Fitting a nanobody to a bacterial DUF2442 protein

The surface this nanobody covers on its target, a bacterial DUF2442 domain-containing protein, is a stretch of neighbouring strands and the loop at the end of the chain. It mixes charged side chains, nonpolar patches and exposed backbone.

Target sequence: MLISVKDVKPLKNYELLLSFDNCEMRIFDMKPYLNKGIYKELKDVTLFESVKVSFDSIEWKNHIDIDPEFLYFKSKPYLI

Starting binder: EVQLVESGGGLVQAGGSLRLSCVASGITDPDPALAWYRQPPGNERDWVATILRKRTQYADSVKGRFTVSRDNAKNTLYLQMNSLEPEDTATYYCWDIQNKIWGQGTLVTVSS

Co-folded model of the target and the binder:
Amino acid sequence: MLISVKDVKPLKNYELLLSFDNCEMRIFDMKPYLNKGIYKELKDVTLFESVKVSFDSIEWKNHIDIDPEFLYFKSKPYLI
Amino acid sequence: EVQLVESGGGLVQAGGSLRLSCVASGITDPDPALAWYRQPPGNERDWVATILRKRTQYADSVKGRFTVSRDNAKNTLYLQMNSLEPEDTATYYCWDIQNKIWGQGTLVTVSS
Repeated sequence: MLISVKDVKPLKNYELLLSFDNCEMRIFDMKPYLNKGIYKELKDVTLFESVKVSFDSIEWKNHIDIDPEFLYFKSKPYLI
Repeated sequence: EVQLVESGGGLVQAGGSLRLSCVASGITDPDPALAWYRQPPGNERDWVATILRKRTQYADSVKGRFTVSRDNAKNTLYLQMNSLEPEDTATYYCWDIQNKIWGQGTLVTVSS
């Protein structure tokens, strides 16, 4: 199944509000990943807040990205 | 400090329409993520709609009847409610997703 990120907004406490092409908005919690590999750099709040949509997903200023299906399946529906 | 003030609620007959407003103050973010919730009498608050920039999402129970919109110049979030049903009776709240701030609510009563 193809899923694309259409918008992203960095929130406080290392969360992301994501809008997907299926019209869902979901909250992705980055905190569980901040101690893993390349994602450790995102502890820097300024870098975390640099996130933007890139192609079908998101990318930070240092070119870290995340697979859009990973974002979708690991995020929570906003309403829950 | 962020404050949200809802208005526009009232008594309306089934099939009617109302437009709710939520005036926001103290928000410095040019693209705030905002939402409408509602609390039917004796029940929990239910999500109604969310807006981020130009993107919107609606609860299934209101799709096609309700429209969320925002006027950035007025710092105001709107909820246009059409084809109202008695089950839409609730106190409607505005919610700021990032700051986790509720408004005080505005009561909508839909009579048969």

All structures and outcomes here are computed, and none is measured in the lab. Residues are numbered sequentially along each chain, not by an antibody scheme. Each trial mutates the reference, meaning the best binder so far, which at first is the starting sequence.

Where does the D31G/A33S variant land relative to the reference? Prediction: far below it. In the reference's CDR1, D31 makes a backbone hydrogen bond to target K9, and A33 grazes target K9 and L17. Glycine may loosen the loop and serine adds polarity beside a leucine, but the variant has no reliable pose in which to check either idea.

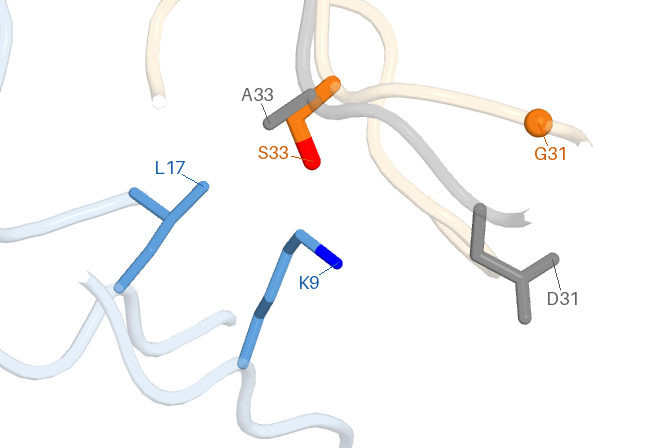
D31G/A33S overlaid on the reference pose near target K9 and L17, with old side chains gray, new ones orange and target residues blue. These views use one predicted model apiece and draw its polar contacts as dashes; the description keeps to bonds found in a majority of the models.

What binding outcome is expected for A33S/T56I? Prediction: likely much impaired. Binder T56, in CDR2, only brushes target C23 and M25, and A33 is similarly peripheral. The variant cannot be placed with confidence, and such faint contacts do not explain why.

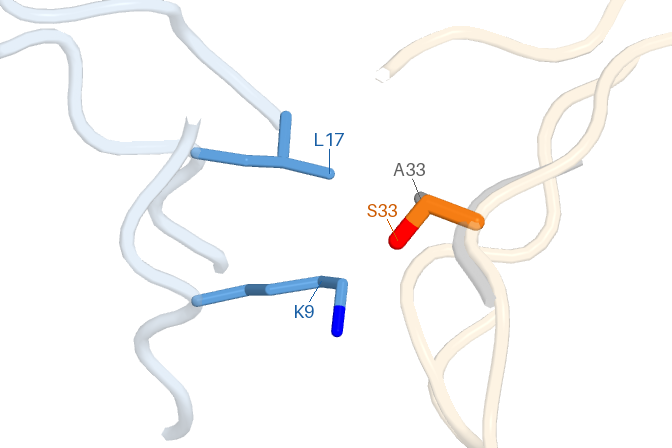
A33S overlaid on the reference pose near target K9 and L17.

If the binder carried D31S/T56P, would it bind more strongly? Prediction: no, it would weaken sharply. No dependable pose emerges. Serine could in principle keep the backbone bond from position 31 to target K9, so the lost charge or proline's constraint on CDR2 may matter instead.

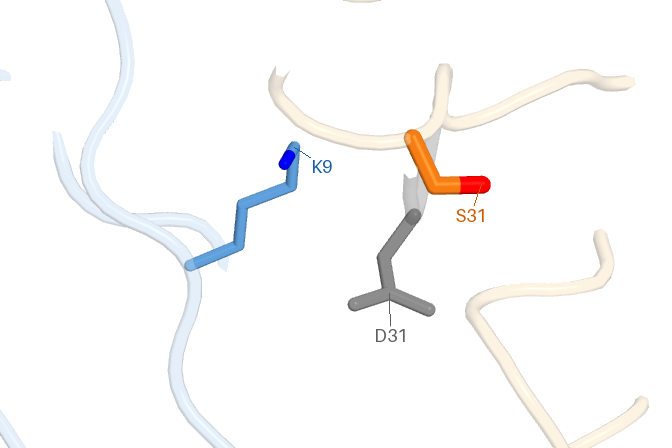
D31S overlaid on the reference pose near target K9.

Consider D31T/L52M. Does it raise, lower or preserve binding? Prediction: it lowers it greatly. Binder L52, in CDR2, rests against target K9 and L17. Methionine is also nonpolar but more flexible, and threonine removes a negative charge near target K9. The pose becomes uncertain, and neither mutation can be singled out.

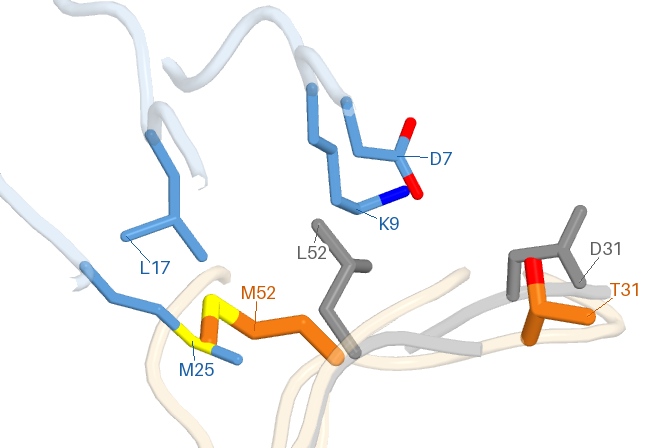
D31T/L52M overlaid on the reference pose near target D7, K9, L17 and M25.

How does L52F/R55G rank against the reference? Prediction: far below it. Binder R55, also in CDR2, forms a salt bridge with target D7 and a hydrogen bond to the backbone of target K6. Glycine gives up that side chain while phenylalanine adds bulk at 52, and no convincing pose results.

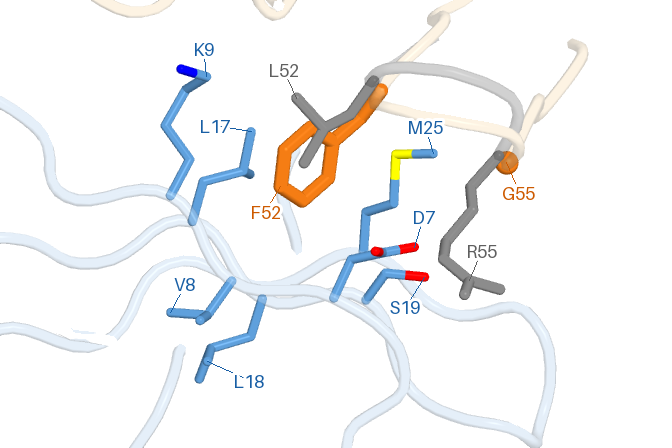
L52F/R55G beside target D7 to K9, L17 to S19, and M25.

What is the expected effect of A33W/R55A on binding? Prediction: likely much improved. Where alanine hardly reached the target, W33 hydrogen-bonds to target D7 and lies across D7, V8, K9, L17, L18, S19 and M25. Binder A55 loses the arginine's salt bridge and just grazes target K6. The pose shifts, taking framework W47 off target Y78 and onto C23. The broad new contact plausibly outweighs the losses, though the two mutations are not separated. Both carry forward into the new reference.

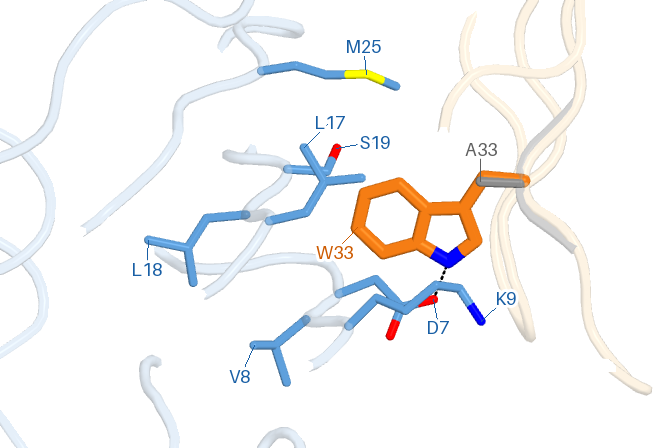
A33W among target D7 to K9, L17 to S19, and M25, with the old binder overlaid on the new pose.

Would W95H/K100P strengthen binding? Prediction: no, it would weaken it severely. In the reference's CDR3, W95 leans on target I80, while K100 lies against target Y78 and hydrogen-bonds to the backbone of L79. A smaller ring and a rigid proline may undo this hold on the target's terminal loop, but the variant's placement is unreliable.

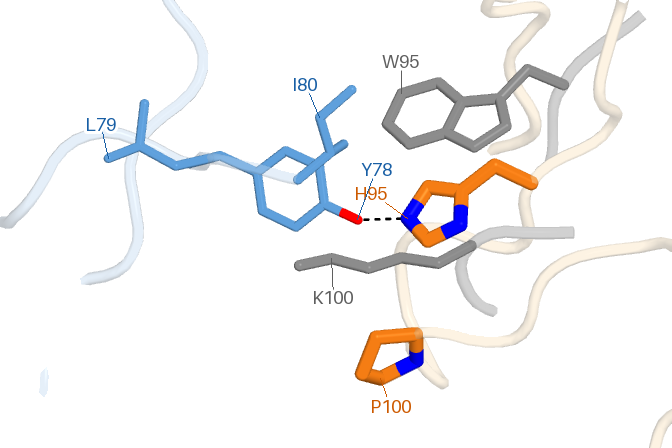
W95H/K100P beside target Y78, L79 and I80.

Consider L52D/Q57L. Does binding rise, fall or hold? Prediction: it falls steeply, with no trustworthy pose. Binder L52 now sits against target D7 and S19, so aspartate would bring like charges together. Binder Q57, in CDR2, hydrogen-bonds to target S19 and the backbone of F20, which a leucine side chain cannot do. Either change could be costly.

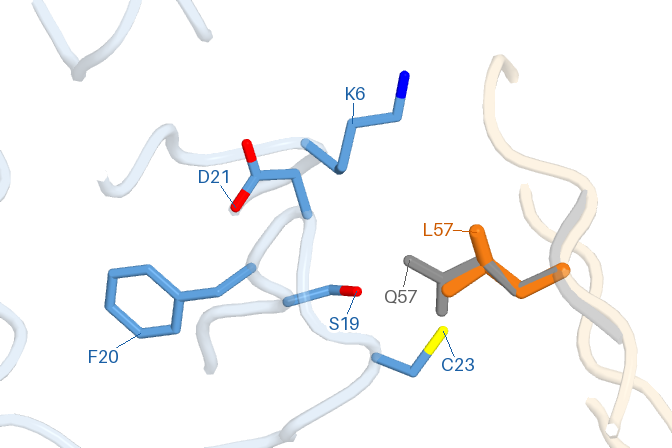
Q57L overlaid on the reference pose near target K6, S19, F20, D21 and C23.

Where does L52F/I97N land relative to the reference? Prediction: far below it. Binder I97, in CDR3, nestles against target M25 and Y78, a largely nonpolar setting that probably suits asparagine poorly. Phenylalanine may also crowd target D7 and S19. Without a credible pose, both remain inferences.

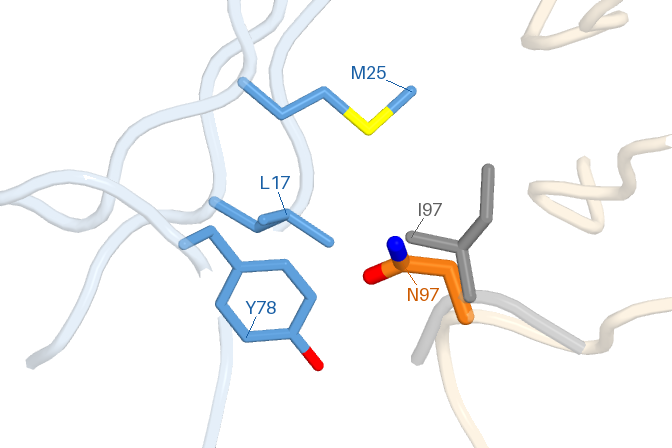
I97N overlaid on the reference pose near target L17, M25 and Y78.

What binding outcome is expected for W33Y? Prediction: likely impaired. Tyrosine keeps the hydrogen bond to target D7 and still covers K9, L17 and M25, but no longer packs against D7, V8, L18 or S19. Binder Q98 trades a backbone bond to target Y78 for a hydrogen bond to K9. In this reference, the smaller ring seems to fill the space less well.

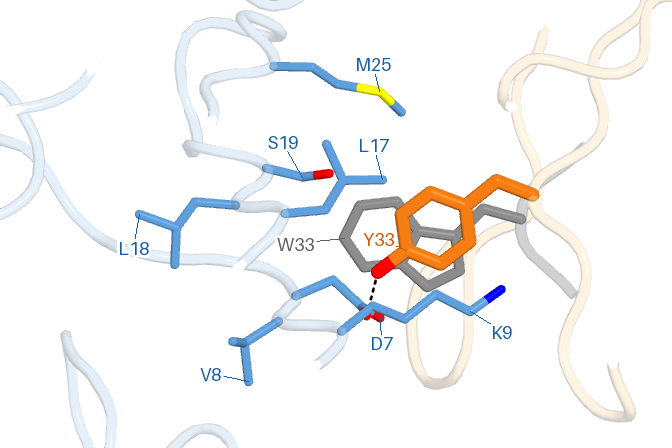
W33Y among target D7 to K9, L17 to S19, and M25.

If the binder carried L52Y/K54H, would it bind more strongly? Prediction: no, it would be much weaker. Tyrosine puts a large ring where leucine meets target D7 and S19, and histidine replaces a CDR2 lysine that only skims D7. Crowding at 52 is plausible, but the pose is too uncertain to show it.

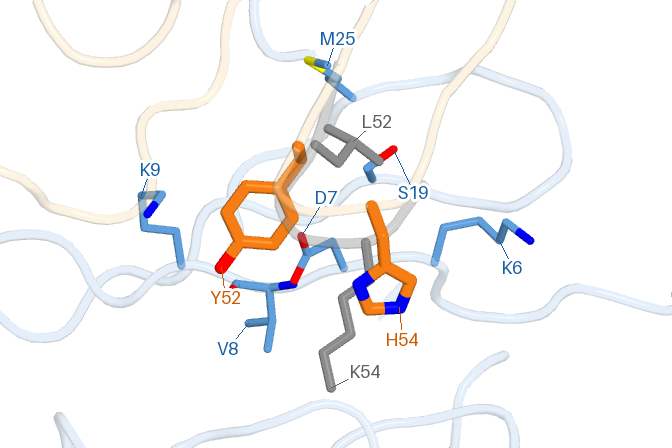
L52Y/K54H overlaid on the reference pose near target K6 to K9, S19 and M25.

Consider W33H/Q98D. Does it raise, lower or preserve binding? Prediction: it lowers it greatly. Histidine offers less surface than the tryptophan spanning the target's strands. Aspartate shortens binder Q98, which lies against target K9 and bonds through its backbone to Y78. Any attraction to that lysine is not enough to yield a reliable pose.

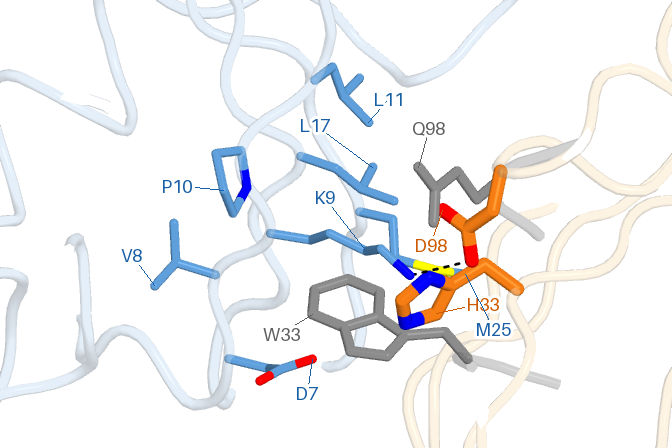
W33H/Q98D beside target D7 to L11, L17 and M25.

How does T50Y/R53V rank against the reference? Prediction: above it. In CDR2, Y50 presses against target M25, which threonine scarcely reached. V53 gives up the arginine's salt bridge to target D7 and its bond to the V8 backbone, but keeps its own backbone bond to D7. Binder K54 adds another backbone bond to D7, while W33 loses its hydrogen bond there. Better packing and backbone pairing may together repay the losses. Both mutations join the reference.

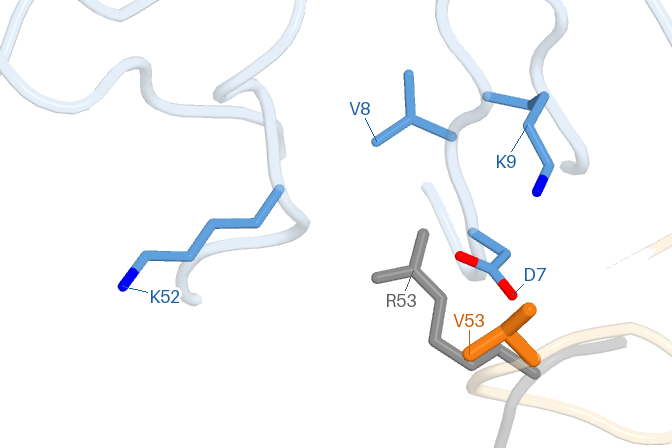
R53V beside the target's D7, V8, K9 and K52.

What is the expected effect of W33A on binding? Prediction: likely improved. Alanine abandons the tryptophan's broad contact and only grazes target K9. Binder L52, however, now covers that same patch, Y50 gains a hydrogen bond to target S19, and framework Y37 and W47 engage target I80. With Y50 and V53 present, removing the bulky ring may let CDR2 settle closer, so the best size at 33 appears to depend on its neighbours. This variant becomes the reference.

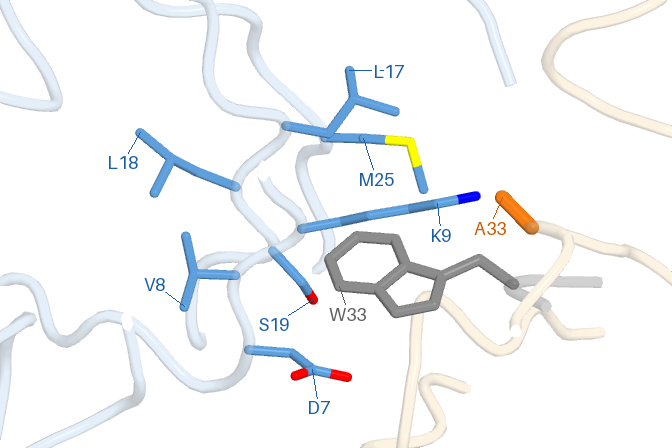
W33A among target D7 to K9, L17 to S19, and M25.

Would D29E/Y50A strengthen binding? Prediction: no, it would weaken it sharply. In CDR1, E29 loses the salt bridge that aspartate makes with target K9. Binder Y50 hydrogen-bonds to target S19 and the backbone of C23 and E24, and packs against S19, C23, M25 and I80, whereas alanine keeps only M25. The pose shifts, and binder Y37 loses its bond to target I80. The tyrosine looks like the larger loss, but it is not tested alone.

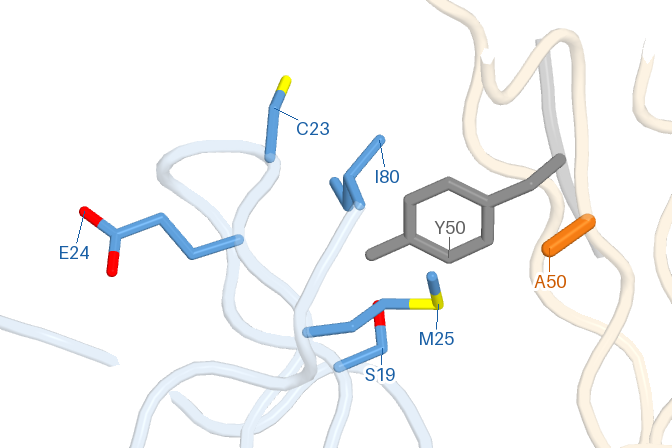
Y50A beside target S19, C23, E24, M25 and I80.

Consider Q57F/Q98W. Does binding rise, fall or hold? Prediction: it falls steeply. Binder Q57 hydrogen-bonds to target S19 and the F20 backbone, and binder Q98 to target K9 while touching L17 and Y78. Large aromatics probably break these bonds or crowd the sites, and no dependable pose is found.

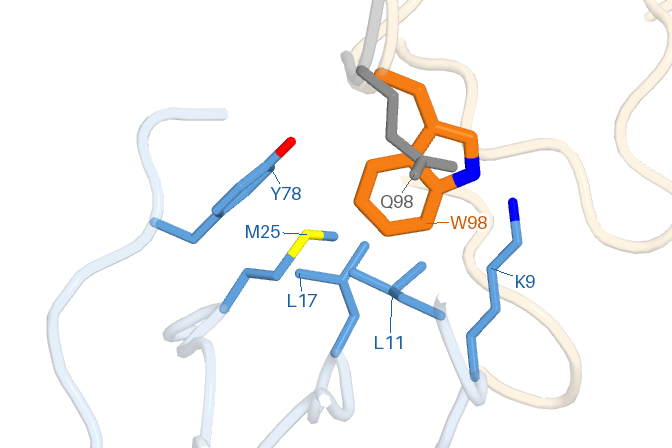
Q98W overlaid on the reference pose near target K9, L11, L17, M25 and Y78.

The best design overall comes from the W33A trial. It differs from the start by T50Y/R53V/R55A, has a confidently modelled interface, and is predicted to bind far better.

Final binder: EVQLVESGGGLVQAGGSLRLSCVASGITDPDPALAWYRQPPGNERDWVAYILVKATQYADSVKGRFTVSRDNAKNTLYLQMNSLEPEDTATYYCWDIQNKIWGQGTLVTVSS

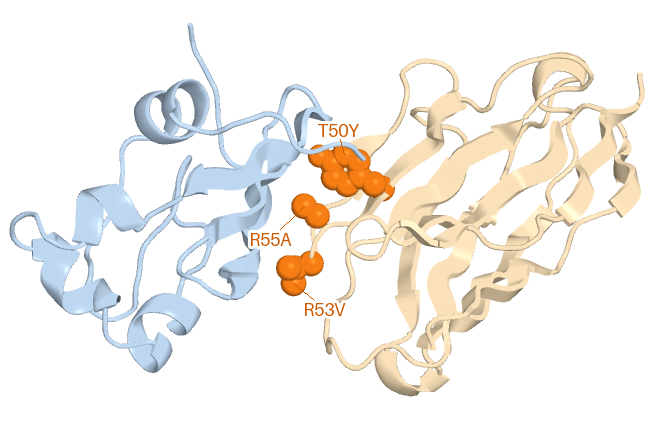
The final complex, with the target pale blue, the binder pale orange and the side chains that differ from the start as orange spheres.

The predictions favor a binder centred on CDR2, with tyrosine at 50 to combine packing and hydrogen bonding around target S19, C23 and M25, and leucine at 52 to cover the strands. Binder positions 53 to 55 hold target D7 through their backbone, so the arginines at 53 and 55 can give way to small side chains. Alanine is favored at 33 once Y50 and V53 are in place. Around this core, the binder's D29 and D31 hold target K9, its glutamines at 57 and 98 supply hydrogen bonds, and its Y37, W47 and I97 cover target I80.

The predictions disfavor variants that replace binder D31, L52 or either glutamine, shrink Y50, make I97 polar, or put proline at 56 or 100. Each of those mutations comes paired with another, so these are cautions rather than isolated effects.